# Designing an antibody against archaeal Gar1

The target was the archaeal H/ACA RNA-protein complex protein Gar1: MDFLGKVTEITTDGRLIVQCSEAPEIGAFVFDSGQNRMGIVKRVFGPVSAPYASVETRAAATDQMIGTNLYTKGGKQHGKDKGRSRRD

The starting antibody Fv, numbered sequentially along each chain (H: for heavy, L: for light, no prefix for target residues), was: VH: QVQLVQSGAEVKKPGSSVKVSCKASGGTFSDYLMHWVRQAPGQGLEWMGGIDPEYDIADYNQRFKGRVTITADESTSTAYMELSSLRSEDTAVYYCARGGYDLLSPGLLAYWGQGTLVTVSS VL: DIVMTQTPLSLSVTPGQPASISCRSSQSLLYSNSVSALHWYLQKPGQSPQLLIYFASTRASGVPDRFSGSGSGTDFTLKISRVEAEDVGVYYCMQSYQSPRTFGQGTKLEIK

Predicted complex (target, then binder):
Amino acid sequence: MDFLGKVTEITTDGRLIVQCSEAPEIGAFVFDSGQNRMGIVKRVFGPVSAPYASVETRAAATDQMIGTNLYTKGGKQHGKDKGRSRRD
Amino acid sequence: QVQLVQSGAEVKKPGSSVKVSCKASGGTFSDYLMHWVRQAPGQGLEWMGGIDPEYDIADYNQRFKGRVTITADESTSTAYMELSSLRSEDTAVYYCARGGYDLLSPGLLAYWGQGTLVTVSS
Amino acid sequence: DIVMTQTPLSLSVTPGQPASISCRSSQSLLYSNSVSALHWYLQKPGQSPQLLIYFASTRASGVPDRFSGSGSGTDFTLKISRVEAEDVGVYYCMQSYQSPRTFGQGTKLEIK
């Protein structure tokens, strides 16, 4: 796994904002230190030298996630999410 | 209510394989990681691996890599653990355990099956 | 692999007396700024393990308040303020900080 960055903020709709050392690919799988899938990179923004990523997660995040280290395995996930009903 | 119901006890010969099932109810099956833990007689707990059923992403304890395969079938809400090349030291109770829904708890073993005794003897 | 070390491995307690179990990890389990990925389980005789305490100090649903957890980083403690007969079993700590997840050796609690 490649280090993505540290969670710095939680959006009002519960997405993770990650301060990265390098810009990740949109659609990359995101994992925690335990190799648990946390979500998918949806946006990349900010300056080239200090990029940020927005991560869409399976459940809304809370402030307890601030300071979590996140990782990628590279490659893109081909979504099947639109063909599934999810309970929230 | 979360319930995990496992397949029944098995007696196996060395060199064979065993496949244990774990049927889940409560919640949407693919929302939760499923883990497998074993316990040899009189011994402690050992994590074998887990699966994310939404994307079929499995993670294995390297001690078992090459012998363990974890799969999931969403249509039946059932996870499977298959252990090959069985040895006598694989005699153990095998548990499935389900993580929580929130982002902090996918690696948490919040709910456990009843266990499946696998006995490997010649 | 993260090594989890429990002390003591066996504990014999008079009913109504307190008990304390220590768990030490070989590296920090600090998952976020506010959360350590350390959990406690009880396995009663003949039963599956059950979650008692998660993230070091949060009691699972239905767990009596005589159980409490504390600690952060590498050193963690489970306390039972007044041991009851139903508390008999083996207590395990477990880390979910990294793969593979690893358990302590277990602490067997008995009533004397």

All structures and effects on binding described here were predicted by computer, not measured in a laboratory.

## CDR-H2 and the Gln35 to Arg37 loop

The first mutant combined H:D31Y, H:Y55W and H:D59E, and in the model it appeared far worse at binding than the starting design. H:Tyr55 had rested against Phe29 and Arg37, and H:Asp59 against Gln35, while H:Asp31 in CDR-H1 only grazed the target. Every replacement was larger, so crowding was possible, but the mutant could not be placed reliably on Gar1 and the cause stayed unknown.

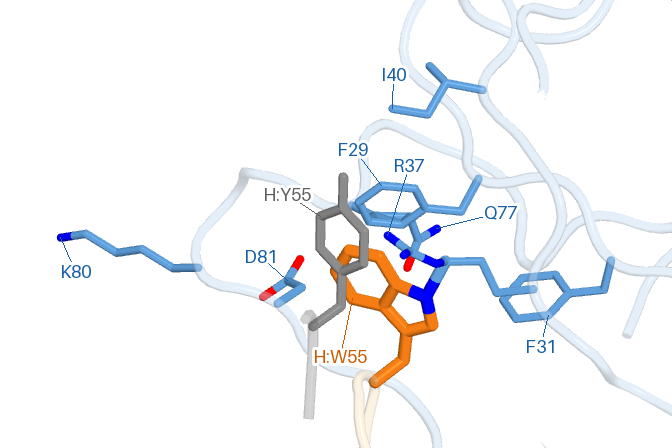
The H:Y55W site, with the old side chain gray, the new one orange and target residues including Phe29, Arg37 and Ile40 blue. Here and below, any dashes link polar atoms that lie close in one sampled model; the description keeps to bonds found in a majority of the models.

For the mutant with H:D59N and L:R101K, predicted affinity rose, making it the running best. Neutral H:Asn59 touched Gln35 more lightly than the aspartate had. In CDR-L3, L:Lys101 kept the arginine's hydrogen bond to Asn36 but not that to the Gly34 backbone. Meanwhile, Arg58 exchanged hydrogen bonds with CDR-H3 for contacts with CDR-H1 and a salt bridge to H:Asp52. That rearrangement may have helped, though neither mutation could be credited alone.

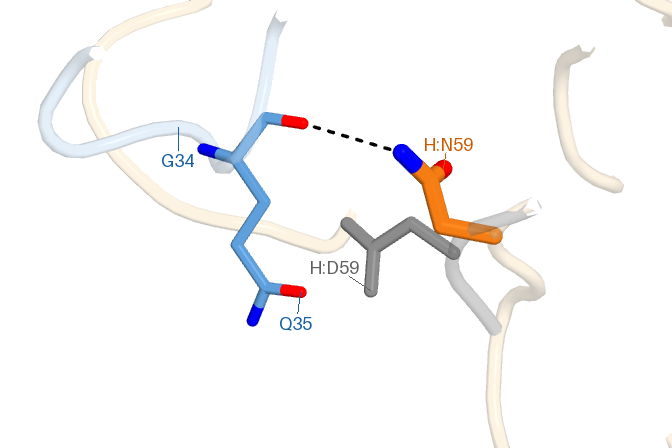
The H:D59N site beside target Gly34 and Gln35.

## Around Gln64 and Met65

With L:S34E introduced, predicted affinity fell sharply. The small CDR-L1 serine had sat at the fringe of Asp63 and Gln64. No dependable complex emerged for the mutant, but a longer, negative side chain could plausibly have been repelled by Asp63.

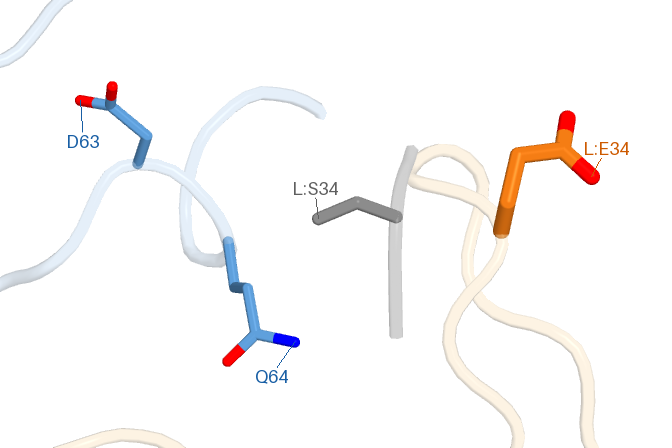
The L:S34E site beside target Asp63 and Gln64.

In the model, H:D52F with H:L104G appeared to leave the antibody much worse at binding. H:Asp52 had formed salt bridges with Arg37 and Arg58, and H:Leu104 in CDR-H3 had lain against Ala61 and Met65. The mutant's placement was uncertain, but phenylalanine cannot form a salt bridge and glycine has no side chain to bury, so either loss could have mattered.

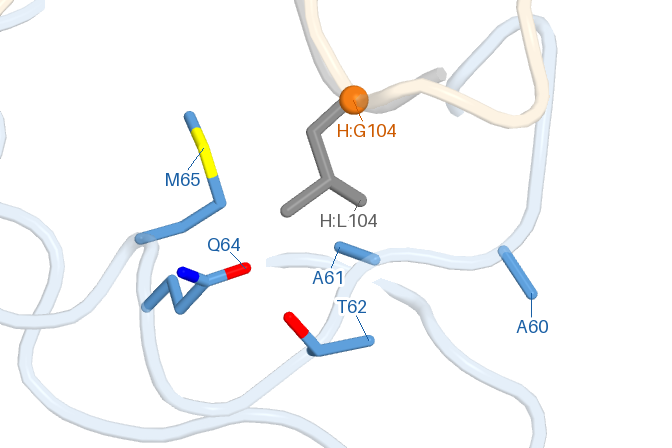
H:L104G overlaid on the earlier design's pose, with target Ala61, Gln64 and Met65.

For the mutant carrying H:Y55F, H:L104G and L:T58N, computed affinity dropped far below the running best. H:Phe55 retained the tyrosine's contacts with Phe29, Arg37 and Ile40, and L:Asn58 in CDR-L2 stayed marginal to Gln64. H:Gly104 traded the leucine's nonpolar packing for a backbone hydrogen bond to Thr62, the antibody shifted, and L:Tyr31 lost Met65. Poorer coverage of that methionine was a plausible cause, though not an isolated one.

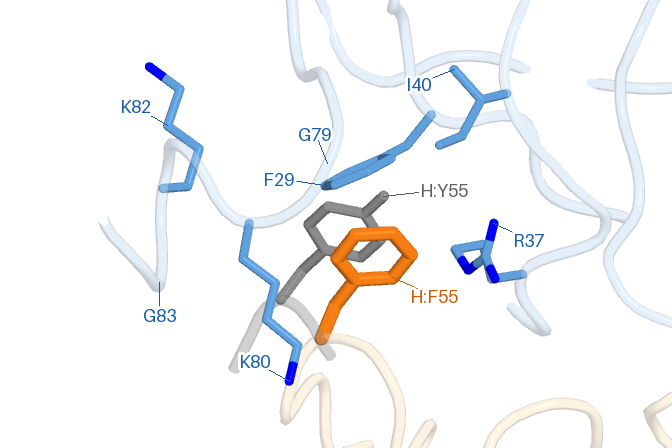
The H:Y55F site with target Phe29, Arg37, Ile40 and Lys80.

## Phe29 and the loop around Asn36

With H:I57L alone, predicted affinity fell steeply. Both side chains met Phe29 from CDR-H2, yet in the light chain L:Tyr31 lost its packing with Met65, as did L:Ser32 with Thr68. Moving the side-chain branch may have altered how the antibody sat, but the local contacts did not explain so large an effect.

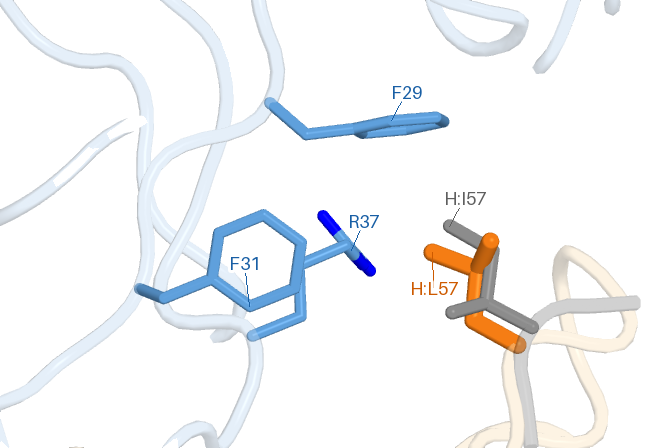
The H:I57L site with target Phe29, Phe31 and Arg37.

Together, L:S34I and L:S96R appeared to make modelled binding far worse. Both serines had made only glancing contact, L:Ser34 with Asp63 and Gln64, and L:Ser96 in CDR-L3 with Gly34 and Asn36. There may have been too little room for the larger replacements, although no trustworthy structure was available to show it.

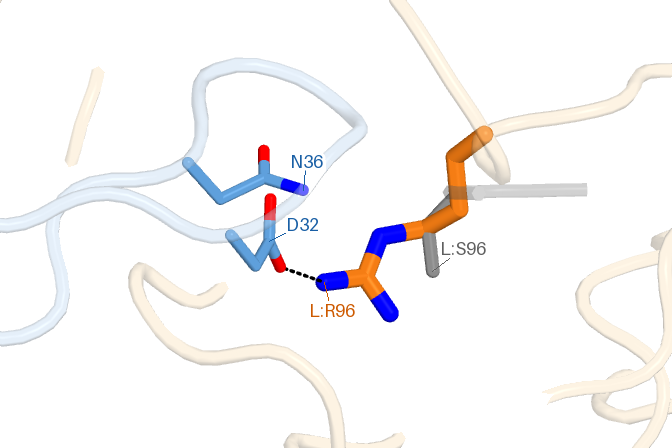
The L:S96R site beside target Asp32 and Asn36.

For the H:P106R mutant, predicted affinity rose, and it became the running best. The CDR-H3 proline had leaned on Asn36 and Met38, whereas the arginine hydrogen-bonded to the Arg37 backbone. Arg58 also switched its salt bridge from H:Asp52 to H:Asp31. The new bond or this rearrangement apparently outweighed the cost of placing a positive charge close to Arg37.

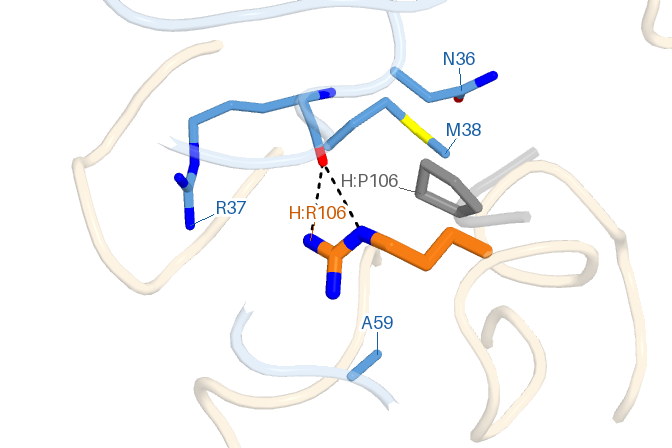
The H:P106R site with target Asn36, Arg37, Met38 and Ala59.

## The nonpolar contacts of CDR-H2 and CDR-H3

With H:I57M, H:L104G and L:Q98S introduced, computed affinity fell a long way. H:Met57 preserved the contacts with Phe29 and Phe31, and L:Ser98 remained peripheral to Ser33 and Gly34. H:Gly104, however, hardly reached Met65, where leucine had covered both it and Gln64. H:Asn59 also lost a hydrogen bond to the Gln35 backbone that it made in the running best. The missing leucine was again a suspect.

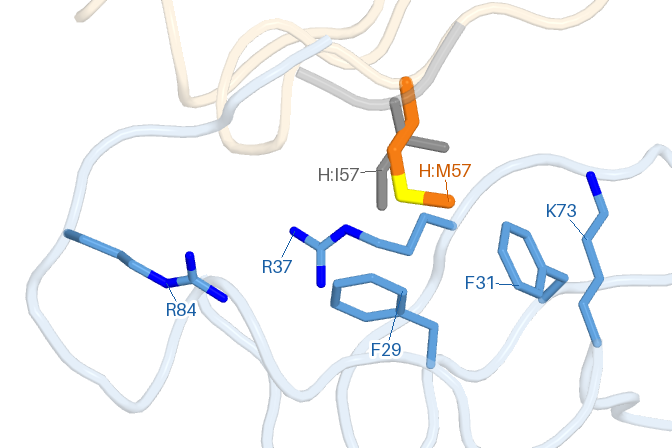
The H:I57M site with target Phe29, Phe31 and Arg37.

In the model, H:D52N, H:Y55F and H:L103G left the antibody far worse at binding, with no reliable placement on Gar1. H:Leu103 had nestled among Leu16, Met38, Thr57, Ala59, Ala61 and Met65, a largely nonpolar pocket that glycine could not fill. H:D52N also removed a charge paired with Arg37, and H:Y55F removed the hydroxyl from a ring beside it. Their separate costs were unknown.

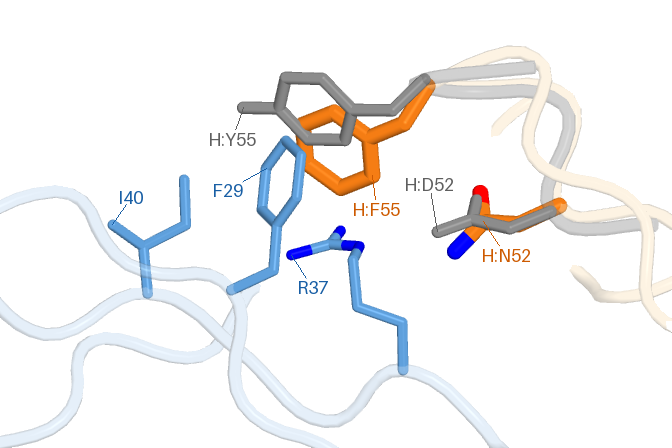
H:Y55F and H:D52N overlaid on the earlier design's pose, with target Phe29, Arg37 and Ile40.

## The polar edges of CDR-H2

For H:N59D, which restored the starting residue, predicted affinity fell far below the running best. Aspartate still touched Gln35 but lost the hydrogen bond to its backbone, and L:Asn33 lost its backbone bond to Ile66. An asparagine side chain can donate a hydrogen bond to a carbonyl, whereas a charged aspartate cannot. This single mutation suggested that H:D59N had contributed to the earlier gain.

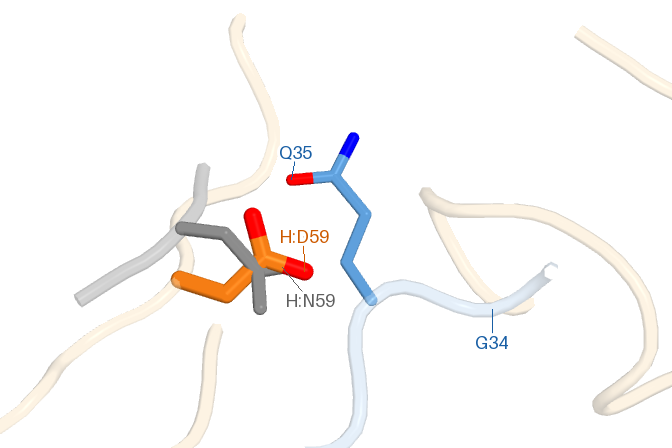
The H:N59D site beside target Gly34 and Gln35.

With H:D56G introduced, predicted affinity held roughly steady, and the mutation was not kept. The aspartate had formed a salt bridge with Lys82, while glycine made no lasting contact. That bridge to a target loop was apparently worth little, as often happens when water competes for both charges.

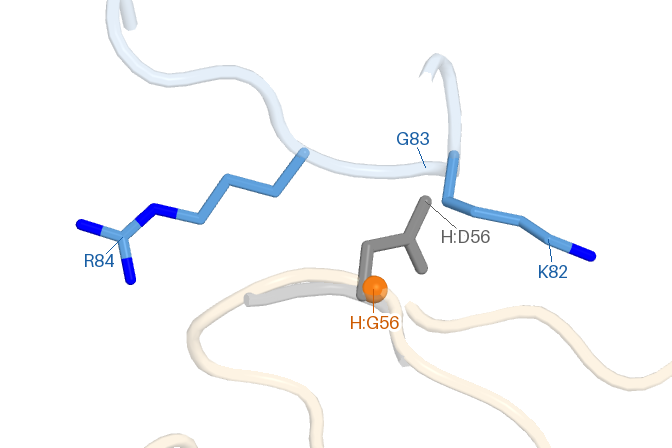
The H:D56G site with target Lys82, Gly83 and Arg84.

## CDR-H3 and CDR-L3

The combination of H:L103G, H:R106I and L:Q98K appeared to weaken modelled binding greatly. It removed the pocket-filling leucine and the arginine that had bonded to the Arg37 backbone, and added a charge at a position near Ser33 and Gly34. An empty pocket was a reasonable explanation, but the complex was too uncertain to reveal the new contacts.

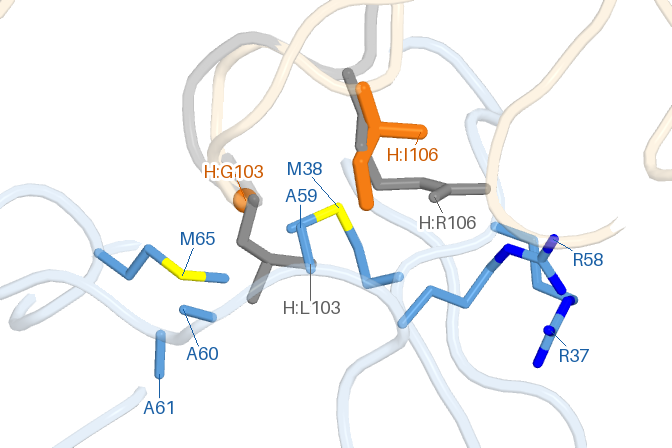
The H:L103G and H:R106I sites with target Arg37, Met38, Arg58 and Met65.

For the L:S96H mutant, predicted affinity stayed about level, so the running best kept its serine. Histidine brushed Asp32 as well as Gly34 and Asn36, and L:Lys101 regained a hydrogen bond to Asn36. The position could evidently accommodate a larger side chain, though to no clear benefit.

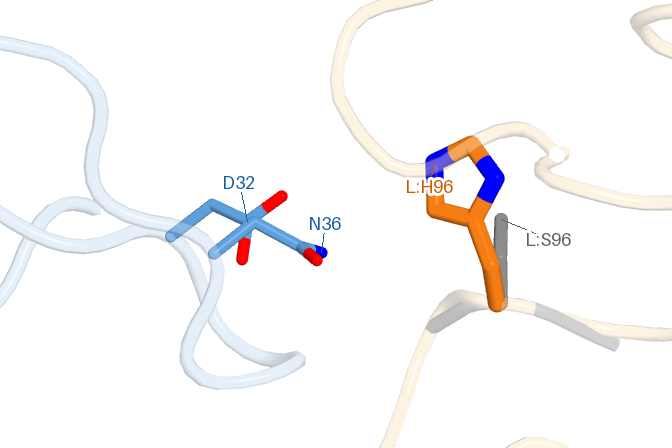
The L:S96H site beside target Asp32 and Asn36.

With H:L103G, H:R106G and L:Y97L introduced, computed affinity fell. H:Gly103 kept the backbone hydrogen bond with Ala60 but lost the pocket contacts, H:Gly106 gave up the bond to Arg37, and the antibody shifted. L:Leu97 likewise kept its backbone bonds to Ser33 and Gly34 without the tyrosine's packing against Ser33. The surviving backbone bonds apparently could not make up for the lost side-chain contacts.

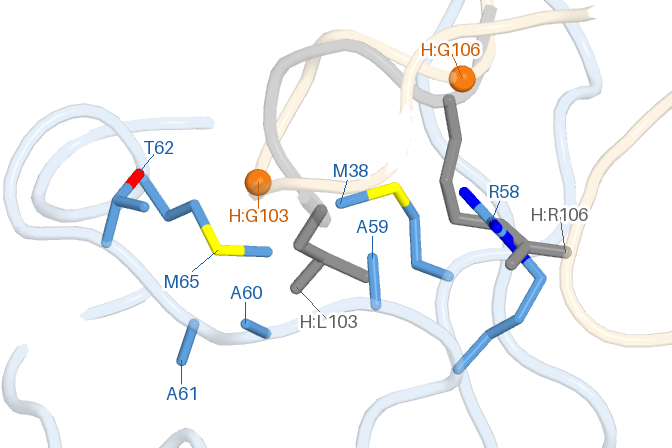
The H:L103G and H:R106G sites with target Met38, Arg58, Ala60 and Met65.

## CDR-L1 and the stretch from Gln64 to Thr68

In the model, H:N59L, L:Y31H and L:S32T appeared to leave binding much weaker. L:Tyr31 had hydrogen-bonded to Asp32 and lain against Thr68, but the shorter histidine merely skimmed Ser33. L:Thr32 bonded to the backbone of Gly67 instead of Gln64, and L:Asn33 let go of Ile66. Nonpolar H:Leu59 touched Gln35 without the asparagine's hydrogen bond, so either chain could have been responsible.

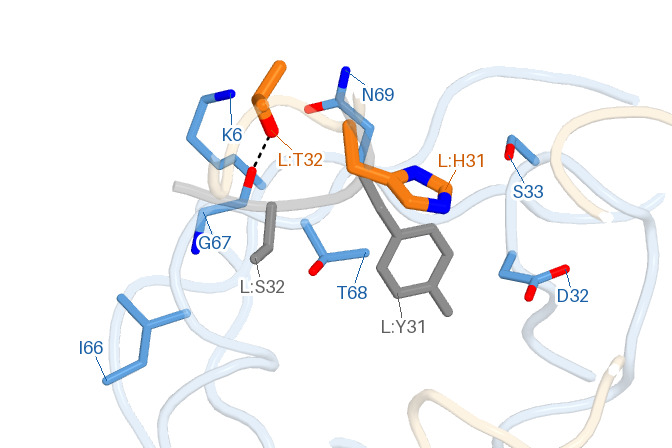
The L:Y31H and L:S32T sites with target Asp32, Ser33, Ile66, Gly67 and Thr68.

## CDR-H1 and CDR-H3 around Arg58

For the mutant with H:D31Y and H:Y101V, predicted affinity fell relative to the running best. H:Tyr31 still lay against Arg58 but could not replace the aspartate's salt bridge. H:Val101, like the tyrosine before it, scarcely met Ala59 and Ala60. The lost charge pair may have mattered, as may the loss of CDR-L1 hydrogen bonds to Gln64 and Ile66.

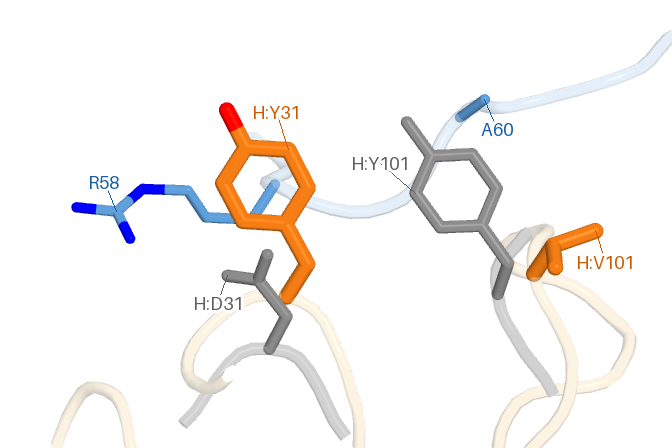
The H:D31Y and H:Y101V sites with target Arg58 and Ala60.

With H:L33D, H:D102P and H:R106I introduced, predicted affinity rose, and all three were kept. H:Leu33 had touched Asn36, whereas H:Asp33 formed a salt bridge with Arg58, which left H:Asp31 and also paired with H:Asp52. H:Pro102 settled against Ala60, which the aspartate had only grazed. H:Ile106 exchanged the bond to Arg37 for packing against Met38 and Arg58, removing a positive charge near Arg37. Better charge matching and nonpolar fit were likely reasons, though no mutation was tested alone.

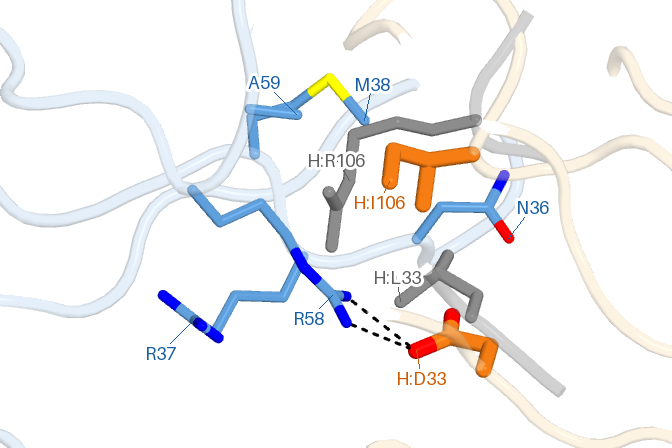
The H:R106I and H:L33D sites with target Asn36, Arg37, Met38 and Arg58.

## The whole interface

The best design overall carried H:L33D, H:D59N, H:D102P, H:P106I and L:R101K. It was predicted to bind far better than the starting design, and its interface was modelled with confidence.

Its sequence was: VH: QVQLVQSGAEVKKPGSSVKVSCKASGGTFSDYDMHWVRQAPGQGLEWMGGIDPEYDIANYNQRFKGRVTITADESTSTAYMELSSLRSEDTAVYYCARGGYPLLSIGLLAYWGQGTLVTVSS VL: DIVMTQTPLSLSVTPGQPASISCRSSQSLLYSNSVSALHWYLQKPGQSPQLLIYFASTRASGVPDRFSGSGSGTDFTLKISRVEAEDVGVYYCMQSYQSPKTFGQGTKLEIK

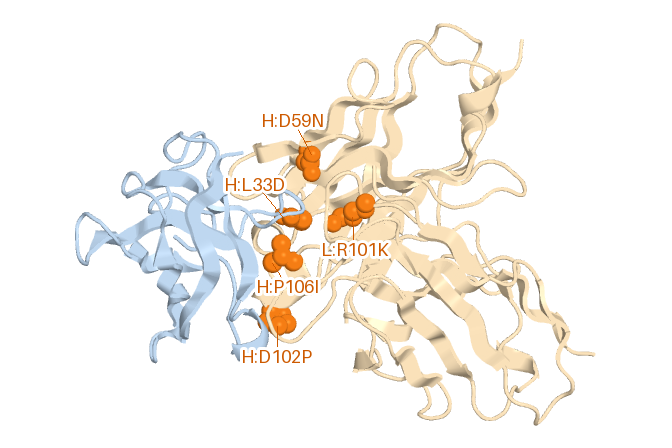
The whole final complex, with the target pale blue, the binder pale orange and side chains that differ from the start as orange spheres.

The predictions favored acidic side chains facing the target's arginines, with H:Asp33 and H:Asp52 at Arg58, and H:Asp52 and H:Glu54 at Arg37. Beside them, they favored a nonpolar CDR-H3, with H:Leu103 in the pocket lined by Leu16, Met38 and Met65, H:Leu104 over Met65, and H:Pro102 against Ala60. Heavy-chain position 106 allowed different solutions: arginine improved on proline, and isoleucine served in the best combination.

In CDR-H2, single mutations gave the clearest preferences: isoleucine over leucine at position 57, against Phe29, and asparagine over aspartate at position 59, beside Gln35. The best design also retained aromatic H:Tyr55 against Phe29 and Arg37, and hydrogen bonds from L:Tyr31, L:Ser32 and the backbones of L:Asn33 and L:Tyr97.

The predictions argued against glutamate in place of L:Ser34, near Asp63. They also disfavored every mutant that removed the charge of H:Asp52 or reduced either CDR-H3 leucine at 103 or 104 to glycine, although those changes always came with others. H:Asp56 and L:Ser96 were more forgiving, accepting glycine and histidine respectively with little predicted change.